Designing a minibinder against Legionella VirK

The target was the VirK protein of Legionella, or possibly one domain of it. Its binding site was a face of beta strands, rich in hydrophobic and aromatic side chains and bordered by loops.

The target sequence was: MRISVLNHTGILFLSLVTHAASAQTTLISNYNQLVTALERGDDVKAILHFDKCSLDPNSAASHILPKLKGASTRFNFNEYTHYKLQVDDQQKDIIVTSITMLIEHPHGEFWNNYARLRIFEDNSAELHVAYYDPLTDEKQLGMDWSCHLSNGNDGNGIMIFDASN

The starting design, a three-helix minibinder of 86 residues, was: MRFRTREEVREYLEEFLEESRDVLEEYRRLVREGDEDSEERIEELDDDIYALMMIANLMNRYSPDGEPDRELLRWFVREVRRIIHQ

Structure prediction before any mutation:
Amino acid sequence: MRISVLNHTGILFLSLVTHAASAQTTLISNYNQLVTALERGDDVKAILHFDKCSLDPNSAASHILPKLKGASTRFNFNEYTHYKLQVDDQQKDIIVTSITMLIEHPHGEFWNNYARLRIFEDNSAELHVAYYDPLTDEKQLGMDWSCHLSNGNDGNGIMIFDASN
Amino acid sequence: MRFRTREEVREYLEEFLEESRDVLEEYRRLVREGDEDSEERIEELDDDIYALMMIANLMNRYSPDGEPDRELLRWFVREVRRIIHQ
Repeated sequence: MRISVLNHTGILFLSLVTHAASAQTTLISNYNQLVTALERGDDVKAILHFDKCSLDPNSAASHILPKLKGASTRFNFNEYTHYKLQVDDQQKDIIVTSITMLIEHPHGEFWNNYARLRIFEDNSAELHVAYYDPLTDEKQLGMDWSCHLSNGNDGNGIMIFDASN
Repeated sequence: MRFRTREEVREYLEEFLEESRDVLEEYRRLVREGDEDSEERIEELDDDIYALMMIANLMNRYSPDGEPDRELLRWFVREVRRIIHQ
């Protein structure tokens, strides 16, 4: 039997295995799994489905929100903070990640659009989105969603995946 | 599969814009009329426009690395501007 054919096939097999492995993701079902994956240095991604979260009624624009059916956004955890937050008389373990982007508004001005995702040890989560004036750092408008980590097909709005390979 | 392609996001933003047209056209109408009795309603609709922009920016993040598509966002901004000023 030709060993050179097996070696060529083996090289292709290794290449195919690496490509297939990079395409696979694993659901992170709870906060403790999230922390473990992040402390391990894994590549973690999140999808947040707006229509499976609850908008704070004090948020602006409540009548456009029915138009968000099927809307989603994405977060990575390339930069995150893991710490204990004192809330009232309780410490809560929390993971926070955020992004800021300078974007043009239709009125011709440029504003900082800030998005902050907080994930708590009880598997609850908060999304805060706001516009800030880039010159004064004054908040112009904010929207707040309350969400929950999904453990699979439970109707919760944040799905987190371990995309390491 | 779970992450949308650029084209899927574009299609969604087109639908989002179309479903939001009533808000944008009411804003344009009230601003053109200039009625002082409409000032509070105009401010509410202006907040809606800010919210549309925040959401469009978030939805336009189709890459797993979270980078928004600046060209797609610029298109959305221009379409909103066209509707509210035309």

Every structure and binding effect here was predicted by computation, and none was measured.

Binder helix 2 lay across the strands, near target F50, V129 and Y131. Helix 1 met the loop around target L68, helix 3 reached target I103 through P106, and the binder's loops approached target R74. Each variant carried two swaps and was compared with the baseline, the best design up to that point. Swaps always refer to the binder.

Next to the starting baseline, the E19A and V77I variant was predicted to bind about equally well. In helix 1, A19 made a backbone hydrogen bond to target K67, which the glutamate had only brushed. In helix 3, I77 rested on target E104 and P106 just as valine had, so its extra carbon found no new partner. Neither swap was kept.

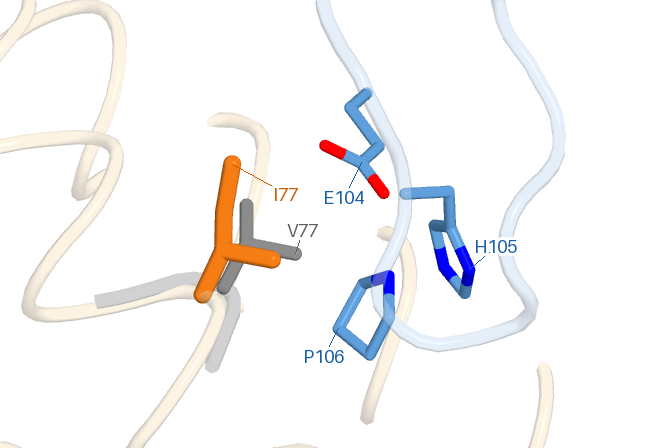
V77I is shown beside target E104, H105 and P106, with the old side chain gray, the new one orange and target residues blue. Throughout, dashed lines are the polar contacts of just the one model drawn; the discussion ignores those that don't recur across predictions.

For the F3D and D65L variant, the computed verdict was an equivalent binder. In the N-terminal loop, position 3 traded ring contacts with target I47 and R74 for a salt bridge to R74. In the loop after helix 2, position 65 lost its salt bridge to target K45 and its backbone hydrogen bond to target N76. Gains and losses may have cancelled, and the baseline stayed.

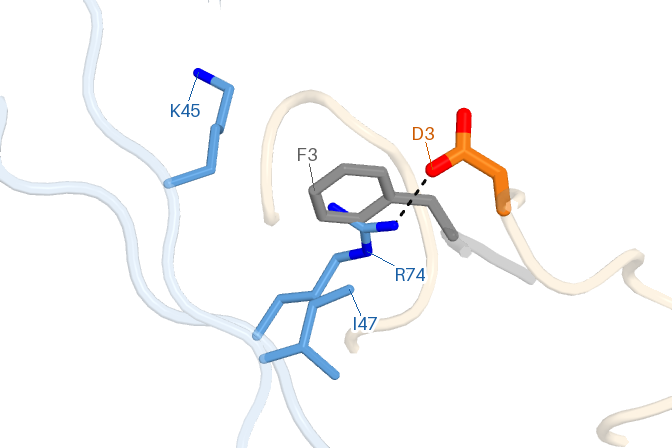
F3D is shown with target K45, I47 and R74.

The binder next received R4K and M59G, and the predicted outcome was a decline. Binder R4 had hydrogen-bonded to the backbone of target G70, which the shorter lysine hardly reached. In helix 2, glycine removed the side chain resting on target A71, and it also tends to loosen helices. Either loss could have mattered.

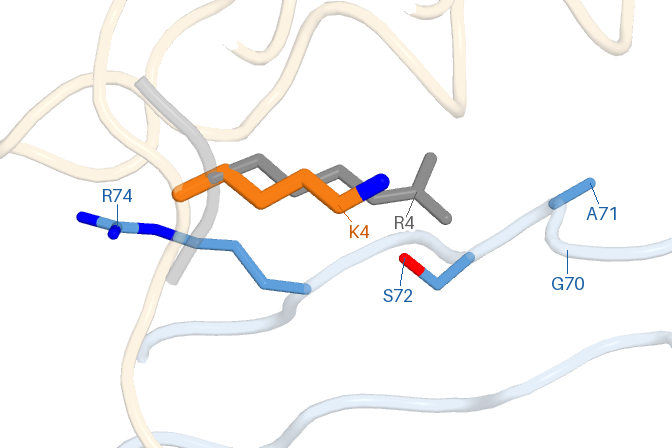
R4K is shown with target G70, A71, S72 and R74.

Compared with the baseline, the R2Y and P64E variant was predicted to bind better. Binder R2 had only skimmed target I47 and R74, whereas Y2 settled against both and against H49. A ring plausibly suited this patch better than a positive charge beside R74. Binder E64 stayed at the fringe, near target K45 and R74, and binder D65 lost its salt bridge to K45. The tyrosine offered the clearer explanation, though it was not tested alone. Both swaps entered the baseline.

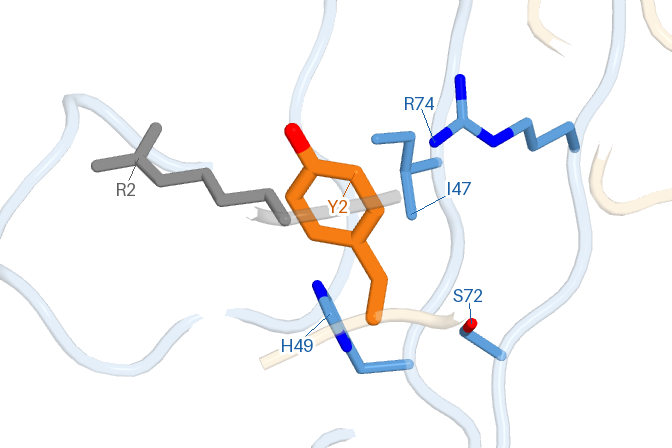
R2Y is shown with target I47, H49, S72 and R74, with the old binder laid onto the new pose.

The predicted verdict on I55T with R70K was an impaired binder. In helix 2, I55 had spanned target L68 and M143, but the smaller, more polar threonine kept only L68. In helix 3, position 70 lost its faint contact with target M101 and L102. Binder N57 also lost a hydrogen bond to target N113. The bridge from binder D65 to target K45 returned, evidently without making up the difference.

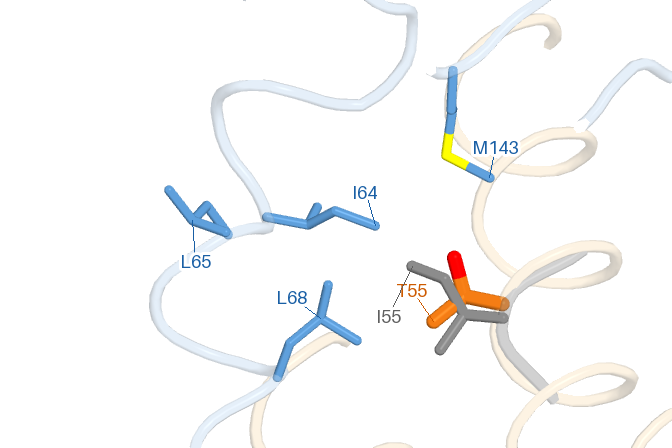
I55T is shown with target I64, L65, L68 and M143.

Then came D48M and R61S, and the modelled outcome for binding was a decline. In helix 2, methionine replaced a hydrogen bond to target H63 with nonpolar contact at target A61 and I64. Just past that helix, serine still bonded to the backbone of target R74, but lost the arginine's backbone-to-backbone bond there and its reach to target I99. Both swaps gave up a hydrogen bond, so either could have been responsible.

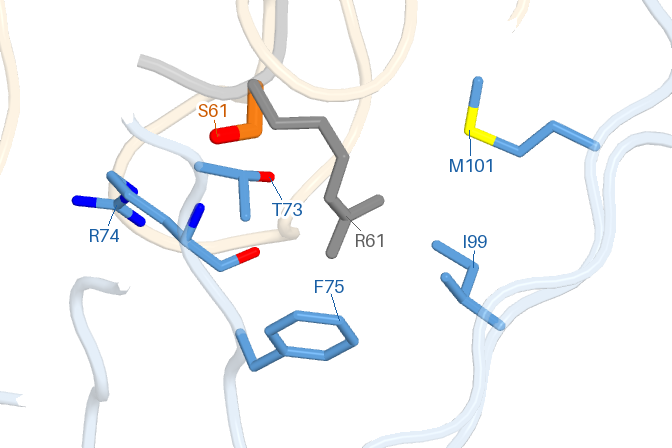
R61S is shown with target T73, R74, F75, I99 and M101.

Against the baseline, the F16R and L58E variant was predicted to bind far worse. It could not be placed reliably on the target, so only the old contacts offered clues. Binder F16, in helix 1, had leaned on target K67 and L68, and binder L58, in helix 2, on target F50 and V129. Putting charges into these largely greasy spots probably carried a heavy cost in shed water.

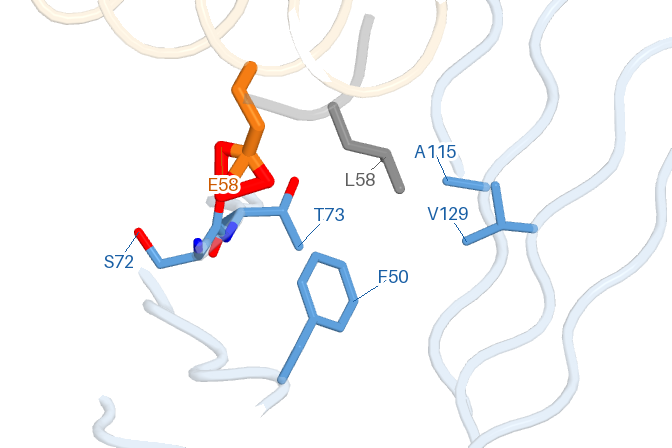
L58E is shown with target F50, S72, T73, A115 and V129.

With F3D and L73K, the computed verdict was an equivalent binder. Binder F3 had by now been resting on target A71, and the aspartate merely grazed target R74. In helix 3, lysine exchanged contact with target I103 for a hydrogen bond to the backbone of L102. Helix 2 gained contacts while helix 1 both gained and lost, with no clear net effect. The baseline stayed.

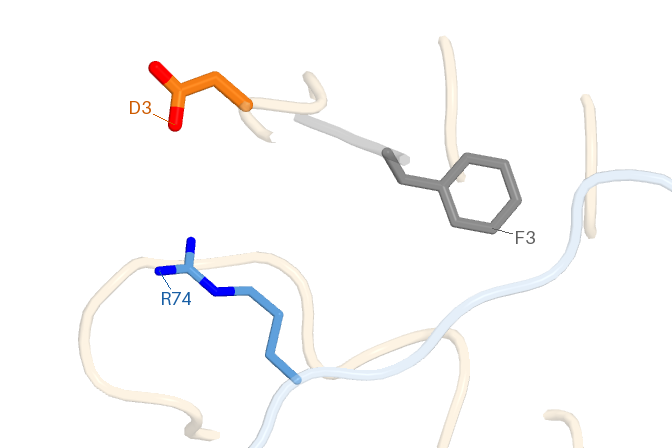
F3D is shown with target R74, with the old binder laid onto the new pose.

The binder was given S20N and M59I, and the predicted outcome was an improvement. In helix 1, position 20 went from brushing target K67 to brushing I64. Binder I59 lay only lightly against target A71 and S72, where methionine had rested on A71. Elsewhere, binder Y27 gained a hydrogen bond to target H107, while binder F16 left target K67. The swapped residues' own contacts did not explain the gain, though a small shift in seating might. Both swaps joined the baseline.

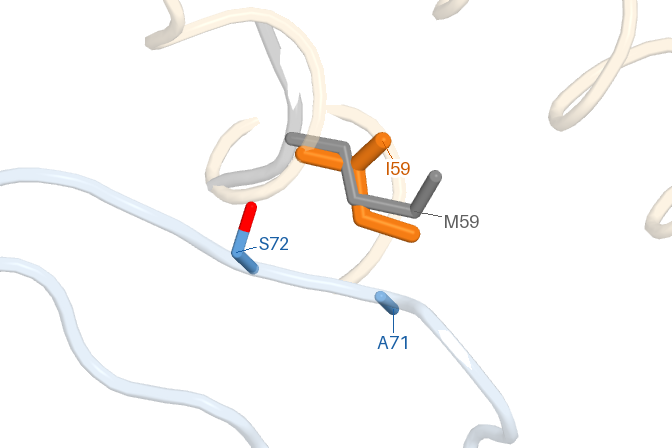
M59I is shown with target A71 and S72.

Next to this baseline, the Y27F and L58G variant was predicted to bind far worse. In helix 1, phenylalanine still touched target H107 but lacked the hydroxyl to bond with it. Binder G58 kept the backbone hydrogen bond to target T73 while leaving F50 and V129 uncovered. The binder's N-terminus also lost contacts with target H49 and R74. Both replacements of L58 had accompanied large declines, suggesting that its hydrophobic bulk mattered, although neither was isolated.

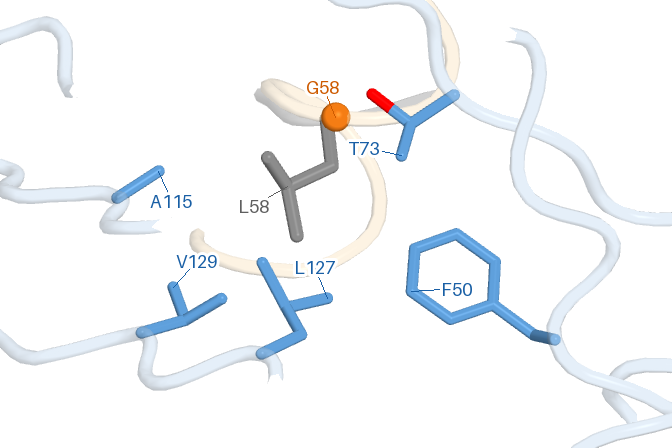
L58G is shown with target F50, T73, A115, L127 and V129.

For Y2T with Y12M, the predicted verdict was an impaired binder. Binder T2 made a backbone hydrogen bond to target R74 but gave up the ring's spread over I47, H49 and R74. In helix 1, M12 still touched target A71 but lost tyrosine's hydrogen bond to the backbone of K69. Binder M1 and F3 also lost backbone bonds to the target, so the N-terminal segment seemed to have slipped.

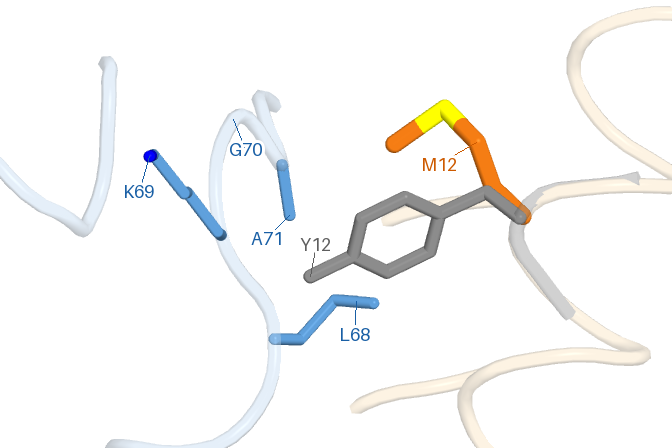
Y12M is shown with target L68, K69, G70 and A71.

The swaps M1S and M54L followed, with no real change in predicted binding. Binder position 1 held target H49 through its backbone, which serine could do equally well. In helix 2, L54 kept target A130, Y131 and M143 but lost W111 and V129, while binder L58 picked up target W145. Another hydrophobic side chain apparently sufficed here, but the baseline stayed.

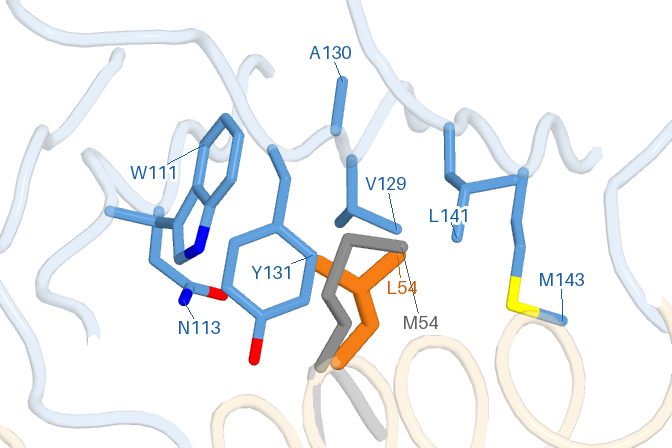
M54L is shown with target W111, N113, V129, A130, Y131, L141 and M143.

Relative to the baseline, the Y12Q and R61S variant was predicted to bind far worse. Binder Q12 bonded to the backbone of target G70 instead of K69 and lost contact with A71. Binder S61 lost the arginine's bonds to target R74 and its contact with I99. The N-terminus left target H49, and binder R4 came close to target R74, positive against positive. Weakening neighboring anchors together may explain the size of the drop.

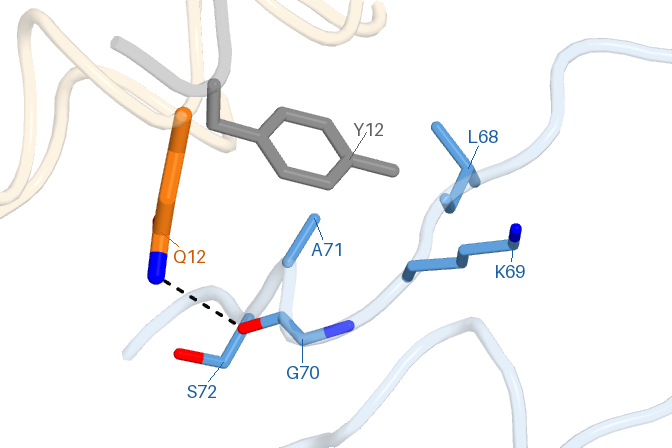
Y12Q is shown with target L68, K69, G70, A71 and S72.

The computed verdict on Y12E with D46E was an impaired binder. Binder E12 only skimmed target G70, A71 and S72, without the bond to K69. In helix 2, the longer E46 kept the charge but lost aspartate's hydrogen bond to target H107. Binder R4 again approached target R74. Every replacement of Y12 had come with a rearranged N-terminus, suggesting that the tyrosine helped seat that segment.

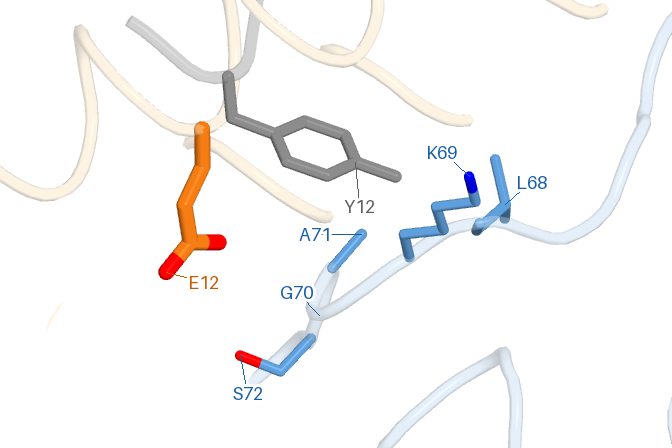
Y12E is shown with target L68, K69, G70, A71 and S72.

The binder then took F3H and N57R, and the predicted outcome was a decline. Binder H3 lost the phenylalanine's contacts with target A71 and S72 and its backbone bonds to S72 and R74. In helix 2, R57 preserved asparagine's contacts with target M101 and I103 and its hydrogen bond to N113. The visible losses were N-terminal, but earlier baselines had tolerated aspartate at position 3, so crowding or charge from the arginine remained a possible cause.

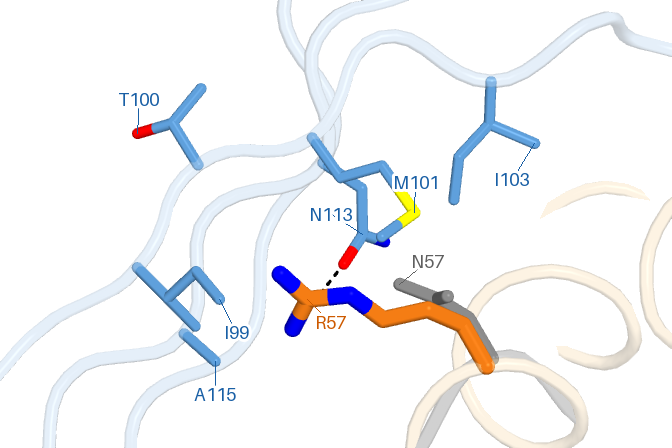
N57R is shown with target I99, T100, M101, I103, N113 and A115.

Beside the baseline, the D48Q and Y62W variant was predicted to bind far worse, and no trustworthy complex emerged. Binder D48 had hydrogen-bonded to target H63 and touched I64, while binder Y62, in the loop after helix 2, had bonded through its backbone to target R74. Losing the short acid or adding a bulkier ring could have disturbed either contact, but the cause remained unresolved.

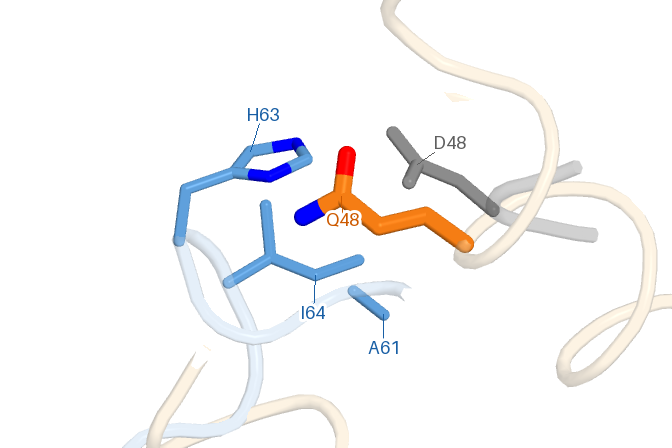
D48Q is shown with target A61, H63 and I64, with the variant laid onto the earlier design's pose.

For E64L with L73F, the predicted verdict was an equivalent binder. Binder position 64 stayed at the fringe of target K45 and R74 whether charged or greasy, hinting that its charge contributed little. Binder F73 rested on target I103 as leucine had, and binder F3 lost a backbone bond to target R74. Neither swap was kept.

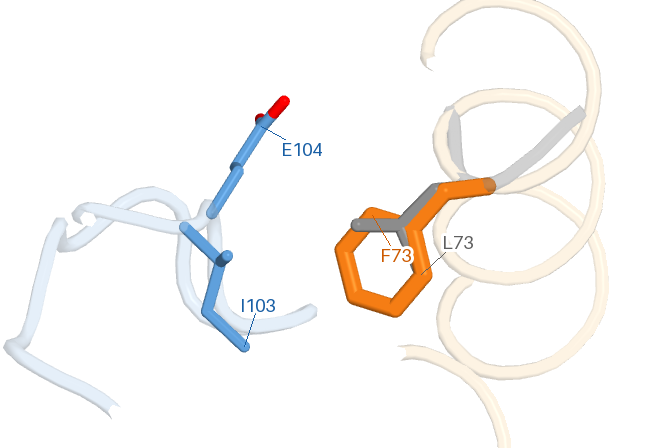
L73F is shown with target I103 and E104.

The best design overall carried R2Y, S20N, M59I and P64E. It was predicted to bind far better than the start, with a confidently modelled interface.

Its sequence was: MYFRTREEVREYLEEFLEENRDVLEEYRRLVREGDEDSEERIEELDDDIYALMMIANLINRYSEDGEPDRELLRWFVREVRRIIHQ

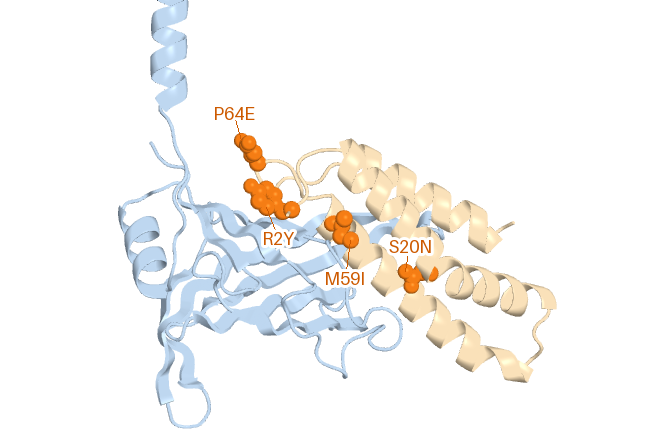
The whole final complex is shown with the target pale blue, the binder pale orange and the side chains that differ from the start as orange spheres.

So what did VirK want from a binder? With the caution that swaps always came in pairs, the predictions favored a hydrophobic center on helix 2: binder L58 over target F50 and V129, I55 over target L68 and M143, and methionine or leucine at 54 over target Y131. Binder Y50 and F16 added aromatic cover, though Y50 was never varied.

Around that center, the predictions favored an aromatic at binder position 2 against target I47, H49 and R74, tyrosine at 12 for the target's K69 backbone, and arginine at 61 for target R74 and I99. They also favored retaining the hydrogen bonds from binder Y27 and D46 to target H107, and from binder D48 to target H63. Binder positions 1, 64, 73 and 77 looked more forgiving. The predictions argued against charges in the hydrophobic center, glycine at 58 or 59, and replacing a well-placed hydrogen-bonding side chain with one of different reach.